User: The target is the HMA domain-containing protein from Parolsenella catena: MPARDPLGRRGGDCAAGANDNIEKGCIMNYTIKTQGIMCGHCEAKVESALLAVAGVTDAEADHETNVVTVEAEGVEPEQLKAAIEGASDTYKVLEVAAQ

The starting minibinder is: SKEEAIREIARRNRERFERKFPKLVREYGREKAERMYRKFVDFLRAMLNPETADEAFERAKREAGPDPADEYVMLEIDAAYIQFRNALAA

Predicted complex (target, then binder):
Amino acid sequence: MPARDPLGRRGGDCAAGANDNIEKGCIMNYTIKTQGIMCGHCEAKVESALLAVAGVTDAEADHETNVVTVEAEGVEPEQLKAAIEGASDTYKVLEVAAQ
Amino acid sequence: SKEEAIREIARRNRERFERKFPKLVREYGREKAERMYRKFVDFLRAMLNPETADEAFERAKREAGPDPADEYVMLEIDAAYIQFRNALAA
């Protein structure tokens, strides 16, 4: 059954993924609110920093909203914050929310 | 497998760049954005063969100029290369 579950999704659920695709681990999706990301170059810097963290499988930063989305397995929110803020002194992480 | 992980890294990186391409056209112009995409895809293709990935990375670094467009592409290439090395080490 679908995406057909009434609520639509079960992000972060390892048990549900065990019999769908081969050997997917617990993939978590994070929505991160930031400040200081001002252009496409800044987006690339933030994405590069996040993708260097072991366990991060995708990262996308948007300078128009200052929202960064991350797909990752086995990472702590503090690792994501450190990566973003480490990319530049001007970037600040306001909130990391697991979906 | 390592080969499958590397293919997935290349696929995800290409898809992410493609999602950003309209913004790149707006920011850098179509001609530069297309050159940026070509450079990036050429690197991803070389990365699929572990024996050519390191040389392709060093070549991309040597050929990059001070142009902001080249700087952007190098950030994307560097991120893909780090993921590649992590997959080989795993």

Advisor: All structures and outcomes here are computational predictions, not laboratory measurements.

User: With that binder as the template, what do R16N and L75S do?

Advisor: Computed binding drops sharply, and no reliable pose emerges. In the template, Arg16 on helix 1 forms a salt bridge with target Asp58, while Leu75 on helix 4 rests against target His41, Ala44 and Lys45. Losing either the charge or the nonpolar surface could be responsible.

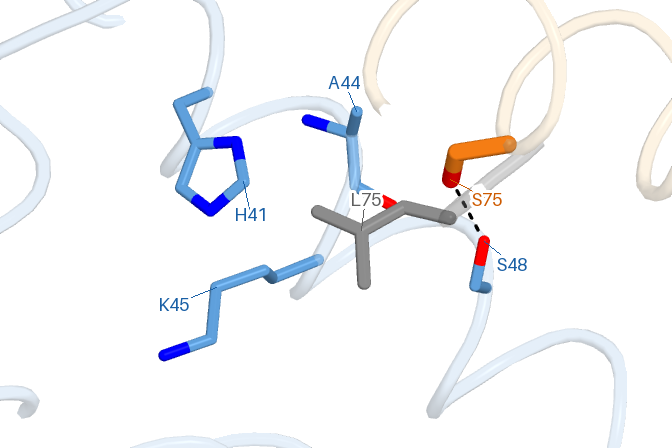
L75S beside target His41, Ala44, Lys45 and Ser48, with old side chains gray, new ones orange and target residues blue. Only one of the repeated predictions is pictured each time, with dashes for its possible hydrogen bonds; the text follows the consensus of the predictions, so the two can differ.

User: What about R16V with Q83M?

Advisor: They are expected to hurt badly, leaving the placement uncertain. Valine cannot pair with target Asp58, and methionine removes the amide from binder Gln83, which lies against target Leu51 from helix 4.

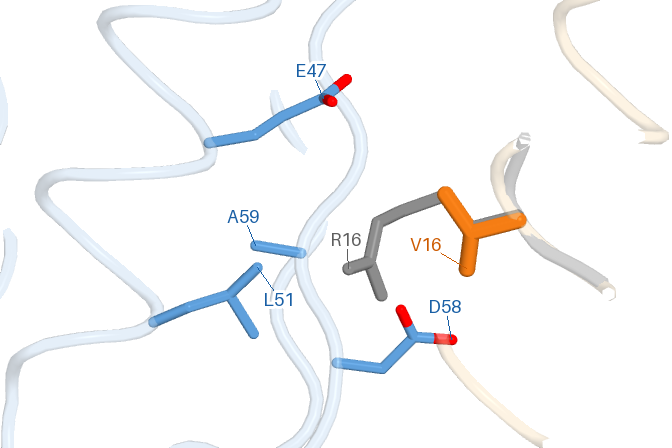
R16V laid onto the template's pose, near target Glu47 and Asp58.

User: And R12E with Q83Y?

Advisor: Computed binding falls steeply, with no dependable pose. Binder Arg12, on helix 1, pairs with target Glu71, which a glutamate would probably repel. Tyrosine also adds bulk beside target Leu51.

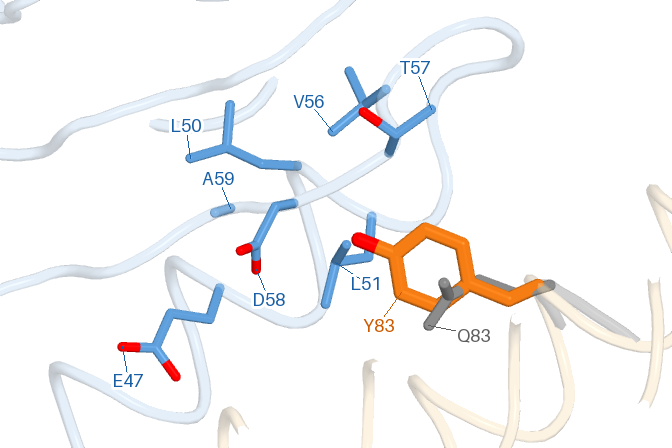
Q83Y laid onto the template's pose, near target Leu51 and Val56.

User: How do E27R and L75M fare?

Advisor: Computed binding goes down, and the pose is uncertain. Binder Glu27, on helix 1, only grazes target Cys39 and Gly40, while methionine offers target Ala44 a more flexible partner than leucine. The contacts don't single out a cause.

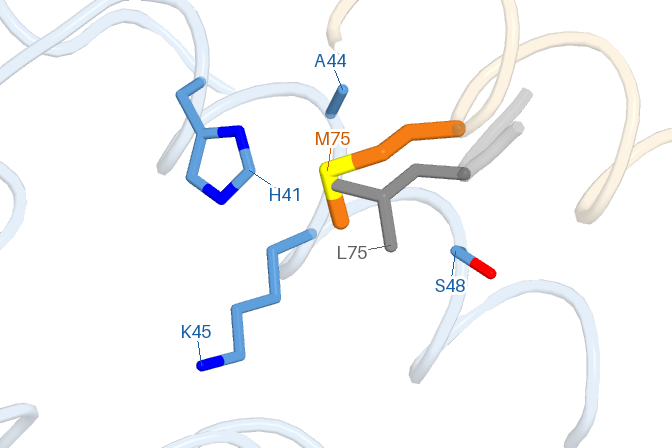
L75M beside target His41, Ala44, Lys45 and Ser48.

User: What happens with R12K and R19Q?

Advisor: The pair is expected to hurt greatly, and no firm pose is found. Lysine keeps the charge facing target Glu71 but has less reach. Neutral glutamine cannot make the salt bridges from binder Arg19, also on helix 1, to target Asp58 and Glu60.

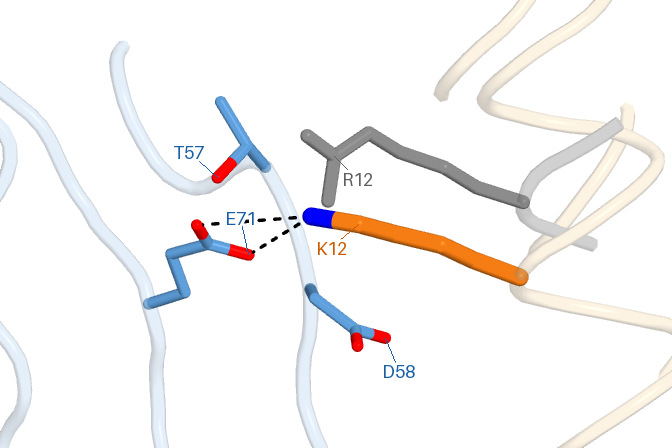
R12K near target Thr57, Asp58 and Glu71.

User: Suppose the design has R16L, E27K and E71R.

Advisor: Computed binding goes far down, without a trustworthy pose. Leucine gives up the charge facing target Asp58. The other replacements turn acids into bases near target Gly40 and His41, where binder Glu71 sits on helix 4.

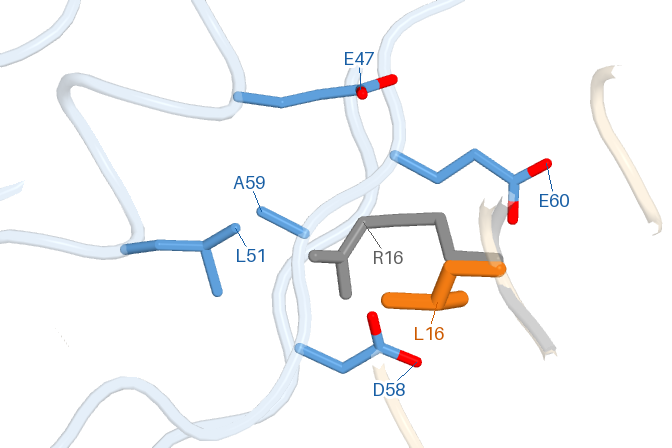
R16L laid onto the template's pose, near target Asp58 and Glu60.

User: What of R12Q, R19A and E71D?

Advisor: Together they are expected to hurt severely, leaving the pose unresolved. Helix 1 loses arginines that pair with target Asp58, Glu60 and Glu71, a plausible cause. The effect of shortening the acid beside target His41 cannot be separated out.

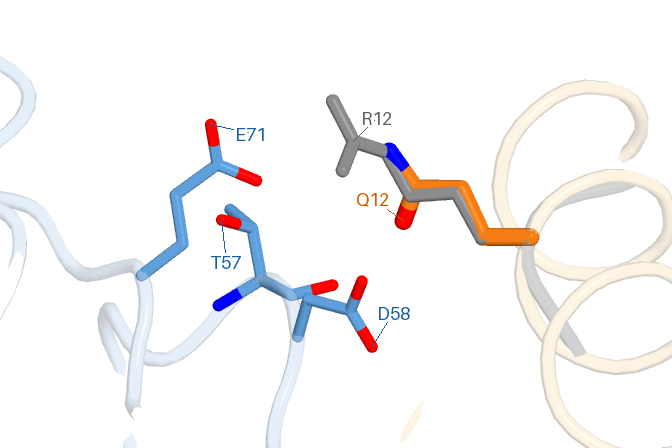
R12Q laid onto the template's pose, near target Asp58 and Glu71.

User: And R19W, E76D and Q83S?

Advisor: There is a large fall in computed binding, and no settled pose. Tryptophan cannot supply the charge that target Asp58 and Glu60 favor. Aspartate keeps binder position 76, on helix 4, negative near target Glu47, and serine offers target Leu51 less surface.

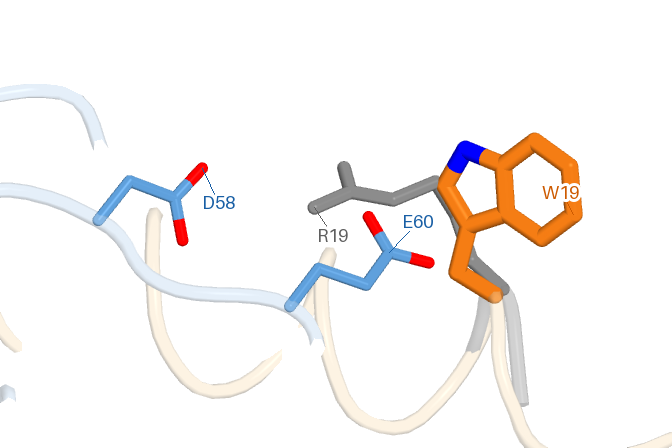
R19W laid onto the template's pose, near target Asp58 and Glu60.

User: What do E71K and Q83A give?

Advisor: Computed binding drops heavily, and the placement is unreliable. Lysine reverses the charge beside target His41, and alanine removes most of the side chain touching target Leu51. Either may matter.

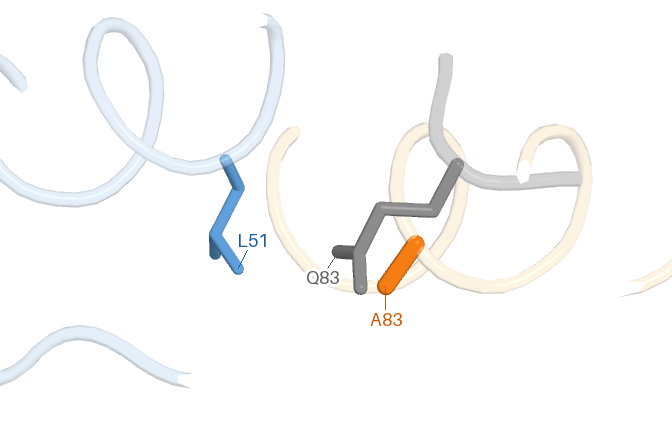
Q83A beside target Leu51.

User: What if I82R joins E71K and Q83A?

Advisor: This too is expected to hurt badly against the template, with no clear pose. Binder Ile82, on helix 4, makes a nonpolar contact with target Ala52. Arginine there does not rescue the other replacements.

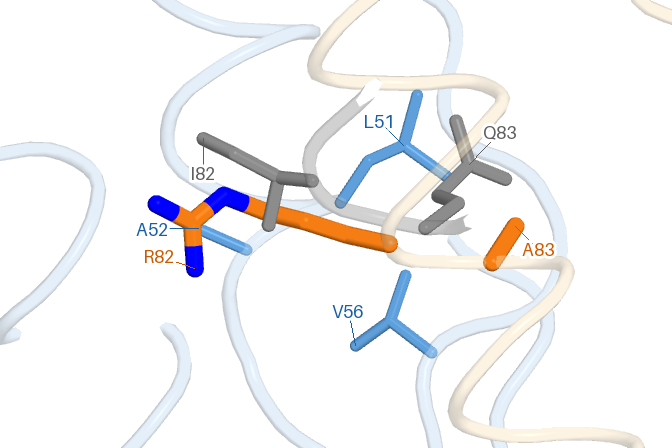
I82R and Q83A near target Leu51, Ala52 and Val56.

User: How about V41L with L75A?

Advisor: Computed binding stays about level, and the template is kept. Binder position 41, on helix 2, has no lasting target contact either way. Ala75 touches only target Ala44, but binder Lys20 gains contacts with target Glu43, Glu60 and the Ala61 backbone, perhaps compensating. Leucine is apparently not essential at 75.

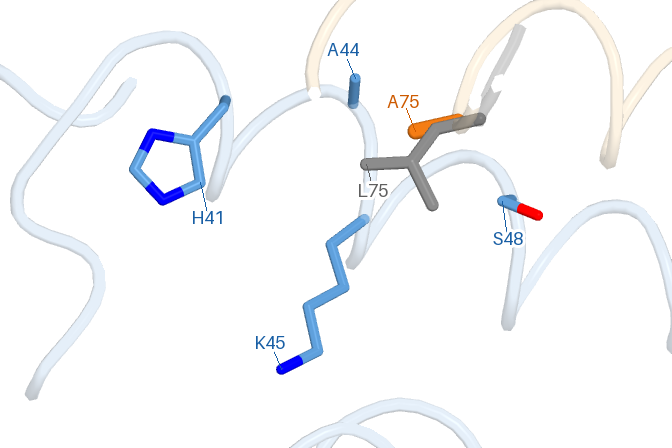
L75A beside target His41, Ala44, Lys45 and Ser48.

User: And E71V with Q83L?

Advisor: They are expected to hurt, and the pose becomes doubtful. Valine removes the acid beside target His41. Leucine might seem suited to target Leu51, but any benefit fails to show in this pairing.

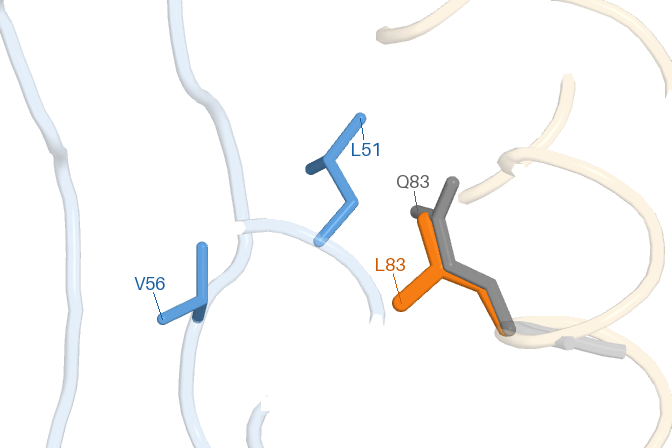
Q83L near target Leu51 and Val56.

User: What do E27D and A79R do?

Advisor: Computed binding goes up, making this the new template. Binder Ala79, on helix 4, merely rested on target Ser48. Arg79 lies along target Glu47 and Leu51, forms salt bridges with Glu47 and Asp58, and hydrogen-bonds to the Ala59 backbone. That probably drives the gain, since binder Asp27 makes no lasting contact, though neither is tested alone. The pose also shifts: binder Arg16 trades target Asp58 for Glu47, and binder Arg12 picks up Asp58.

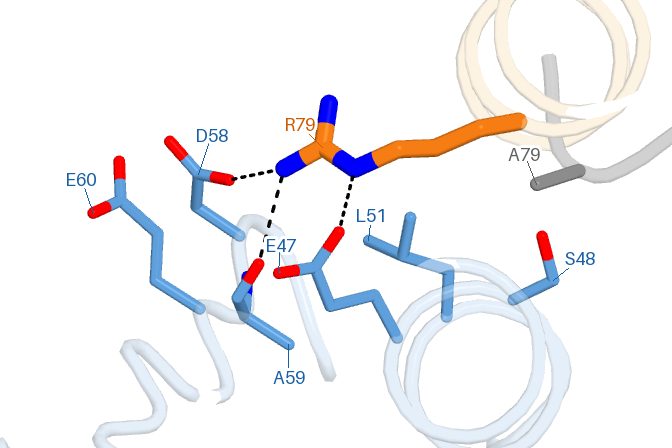
A79R among target Glu47, Ser48, Leu51, Asp58 and Ala59.

User: On that template, what about R16I and Y72F?

Advisor: They are expected to hurt greatly, with no convincing pose. Isoleucine cannot keep the salt bridge to target Glu47. That seems likelier to matter than removing the hydroxyl from binder Tyr72, on helix 4, which now only brushes target His41.

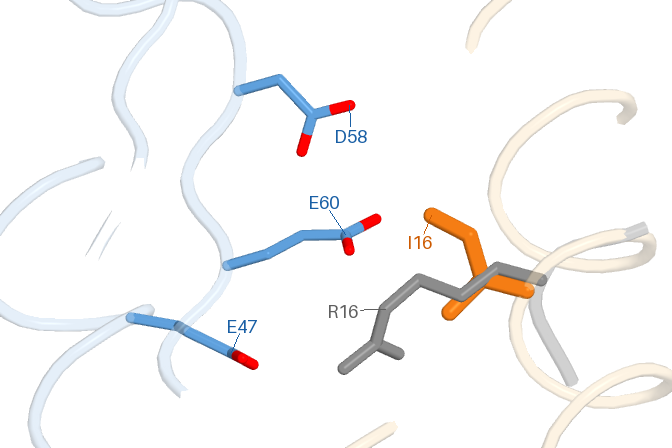
R16I laid onto the template's pose, near target Glu47, Asp58 and Glu60.

User: And P68L, Y72W and L75F?

Advisor: Computed binding plunges, and the placement is uncertain. Binder Pro68, on helix 4, has no regular target contact. The larger rings at 72 and 75 may crowd the target helix around His41 and Ala44.

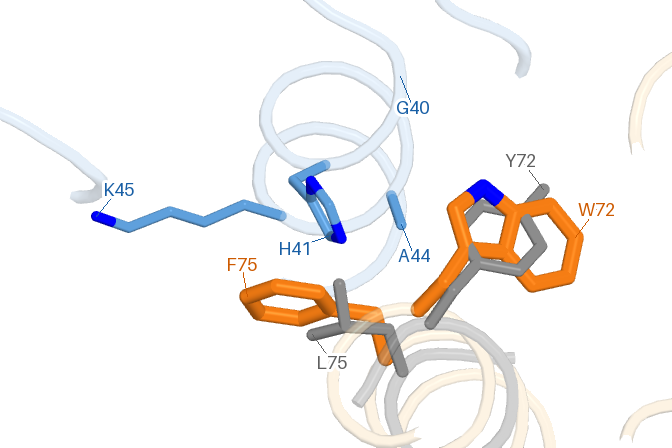
L75F and Y72W near target Gly40, His41, Ala44 and Lys45.

User: What follows from D27E, R45E and N86R?

Advisor: Computed binding rises sharply, and this becomes the template. On helix 4, binder Asn86 hydrogen-bonded to the target Leu51 backbone; the longer Arg86 reaches the Val56 backbone too. The restored binder Glu27 hydrogen-bonds to the target Gly40 backbone, while binder position 45, on helix 2, still has no steady contact. Binder Lys20 and Lys23 gain salt bridges to target Glu47 and Glu43, though binder Leu75 and Ile82 lose some packing. The backbone bonds may contribute, but no replacement is isolated.

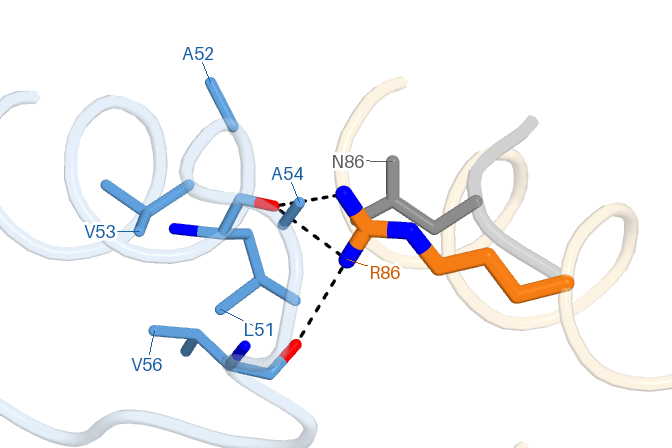
N86R beside target Leu51, Ala52, Val53, Ala54 and Val56.

User: How do R19N, E71L and Y72Q compare with it?

Advisor: They are expected to hurt severely, leaving no reliable pose. The binder gives up Arg19's charge facing target Glu60, its acid beside target His41, and the Tyr72 ring covering target Gly40, His41 and Ala44. Any of these could count.

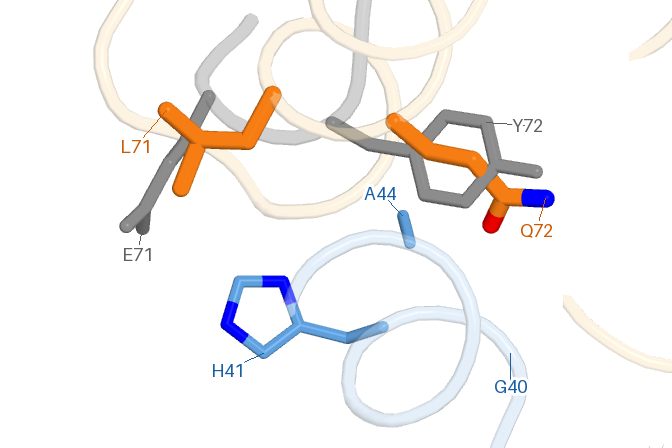
Y72Q and E71L near target Gly40, His41 and Ala44.

User: And E71D with E76G?

Advisor: These are expected to help, and both enter the template. Binder Glu71 leaned on target His41, whereas the shorter Asp71 hydrogen-bonds to it. Gly76 makes no steady contact but removes an acid near target Glu47, probably easing repulsion. Binder Arg16 moves from target Glu47 to Asp58 and Glu60, while binder Arg79 lets go of target Asp58 and Ala59. E71D's earlier poor showing may therefore reflect the arginines lost alongside it.

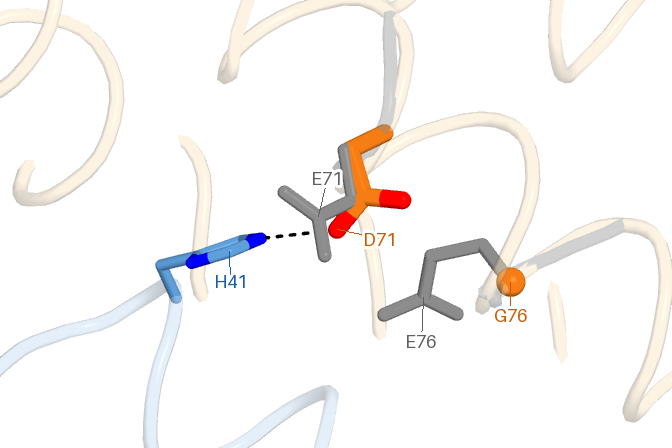
E71D and E76G with target His41, the old binder laid onto the new pose.

User: Which design is best overall?

Advisor: This last one, with a confidently modelled interface and computed binding far above the start. It carries R45E, E71D, E76G, A79R and N86R: SKEEAIREIARRNRERFERKFPKLVREYGREKAERMYRKFVDFLEAMLNPETADEAFERAKREAGPDPADDYVMLGIDRAYIQFRRALAA

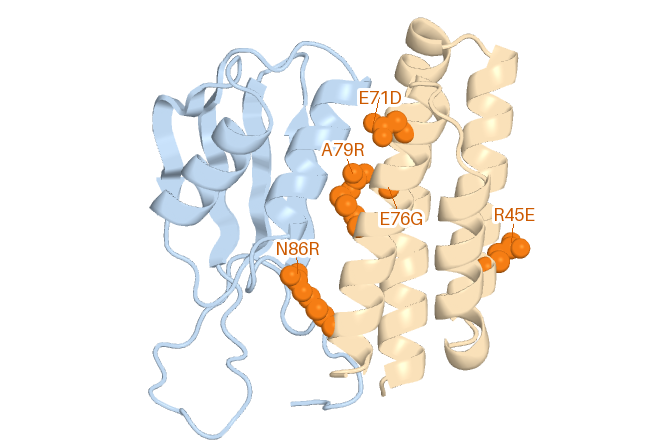
The final complex, with the target pale blue, the binder pale orange and side chains differing from the start as orange spheres.

User: What does this target want from a binder?

Advisor: The predictions favor long, positive side chains on helix 1. Binder Arg12, Arg16, Arg19, Lys20 and Lys23 meet the target's acidic stretch of Glu43, Glu47, Asp58, Glu60, Asp62 and Glu71. Binder Glu27 adds hydrogen bonds to the target backbone at Gly40 and His41.

On helix 4, they favor a short acid at 71 for target His41, tyrosine at 72 and a modest nonpolar residue at 75 over target Ala44. Arginine suits 79, facing target Glu47, and 86, reaching the target backbone from Leu51 to Val56. Glutamine at 83 both touches target Leu51 and hydrogen-bonds to the target Thr57 backbone.

They argue against replacing arginines 12, 16 and 19 or Gln83, enlarging 72 and 75, putting a basic or nonpolar residue at 71, or leaving an acid at 76. Because the replacements come in groups, each preference for a single position remains an inference.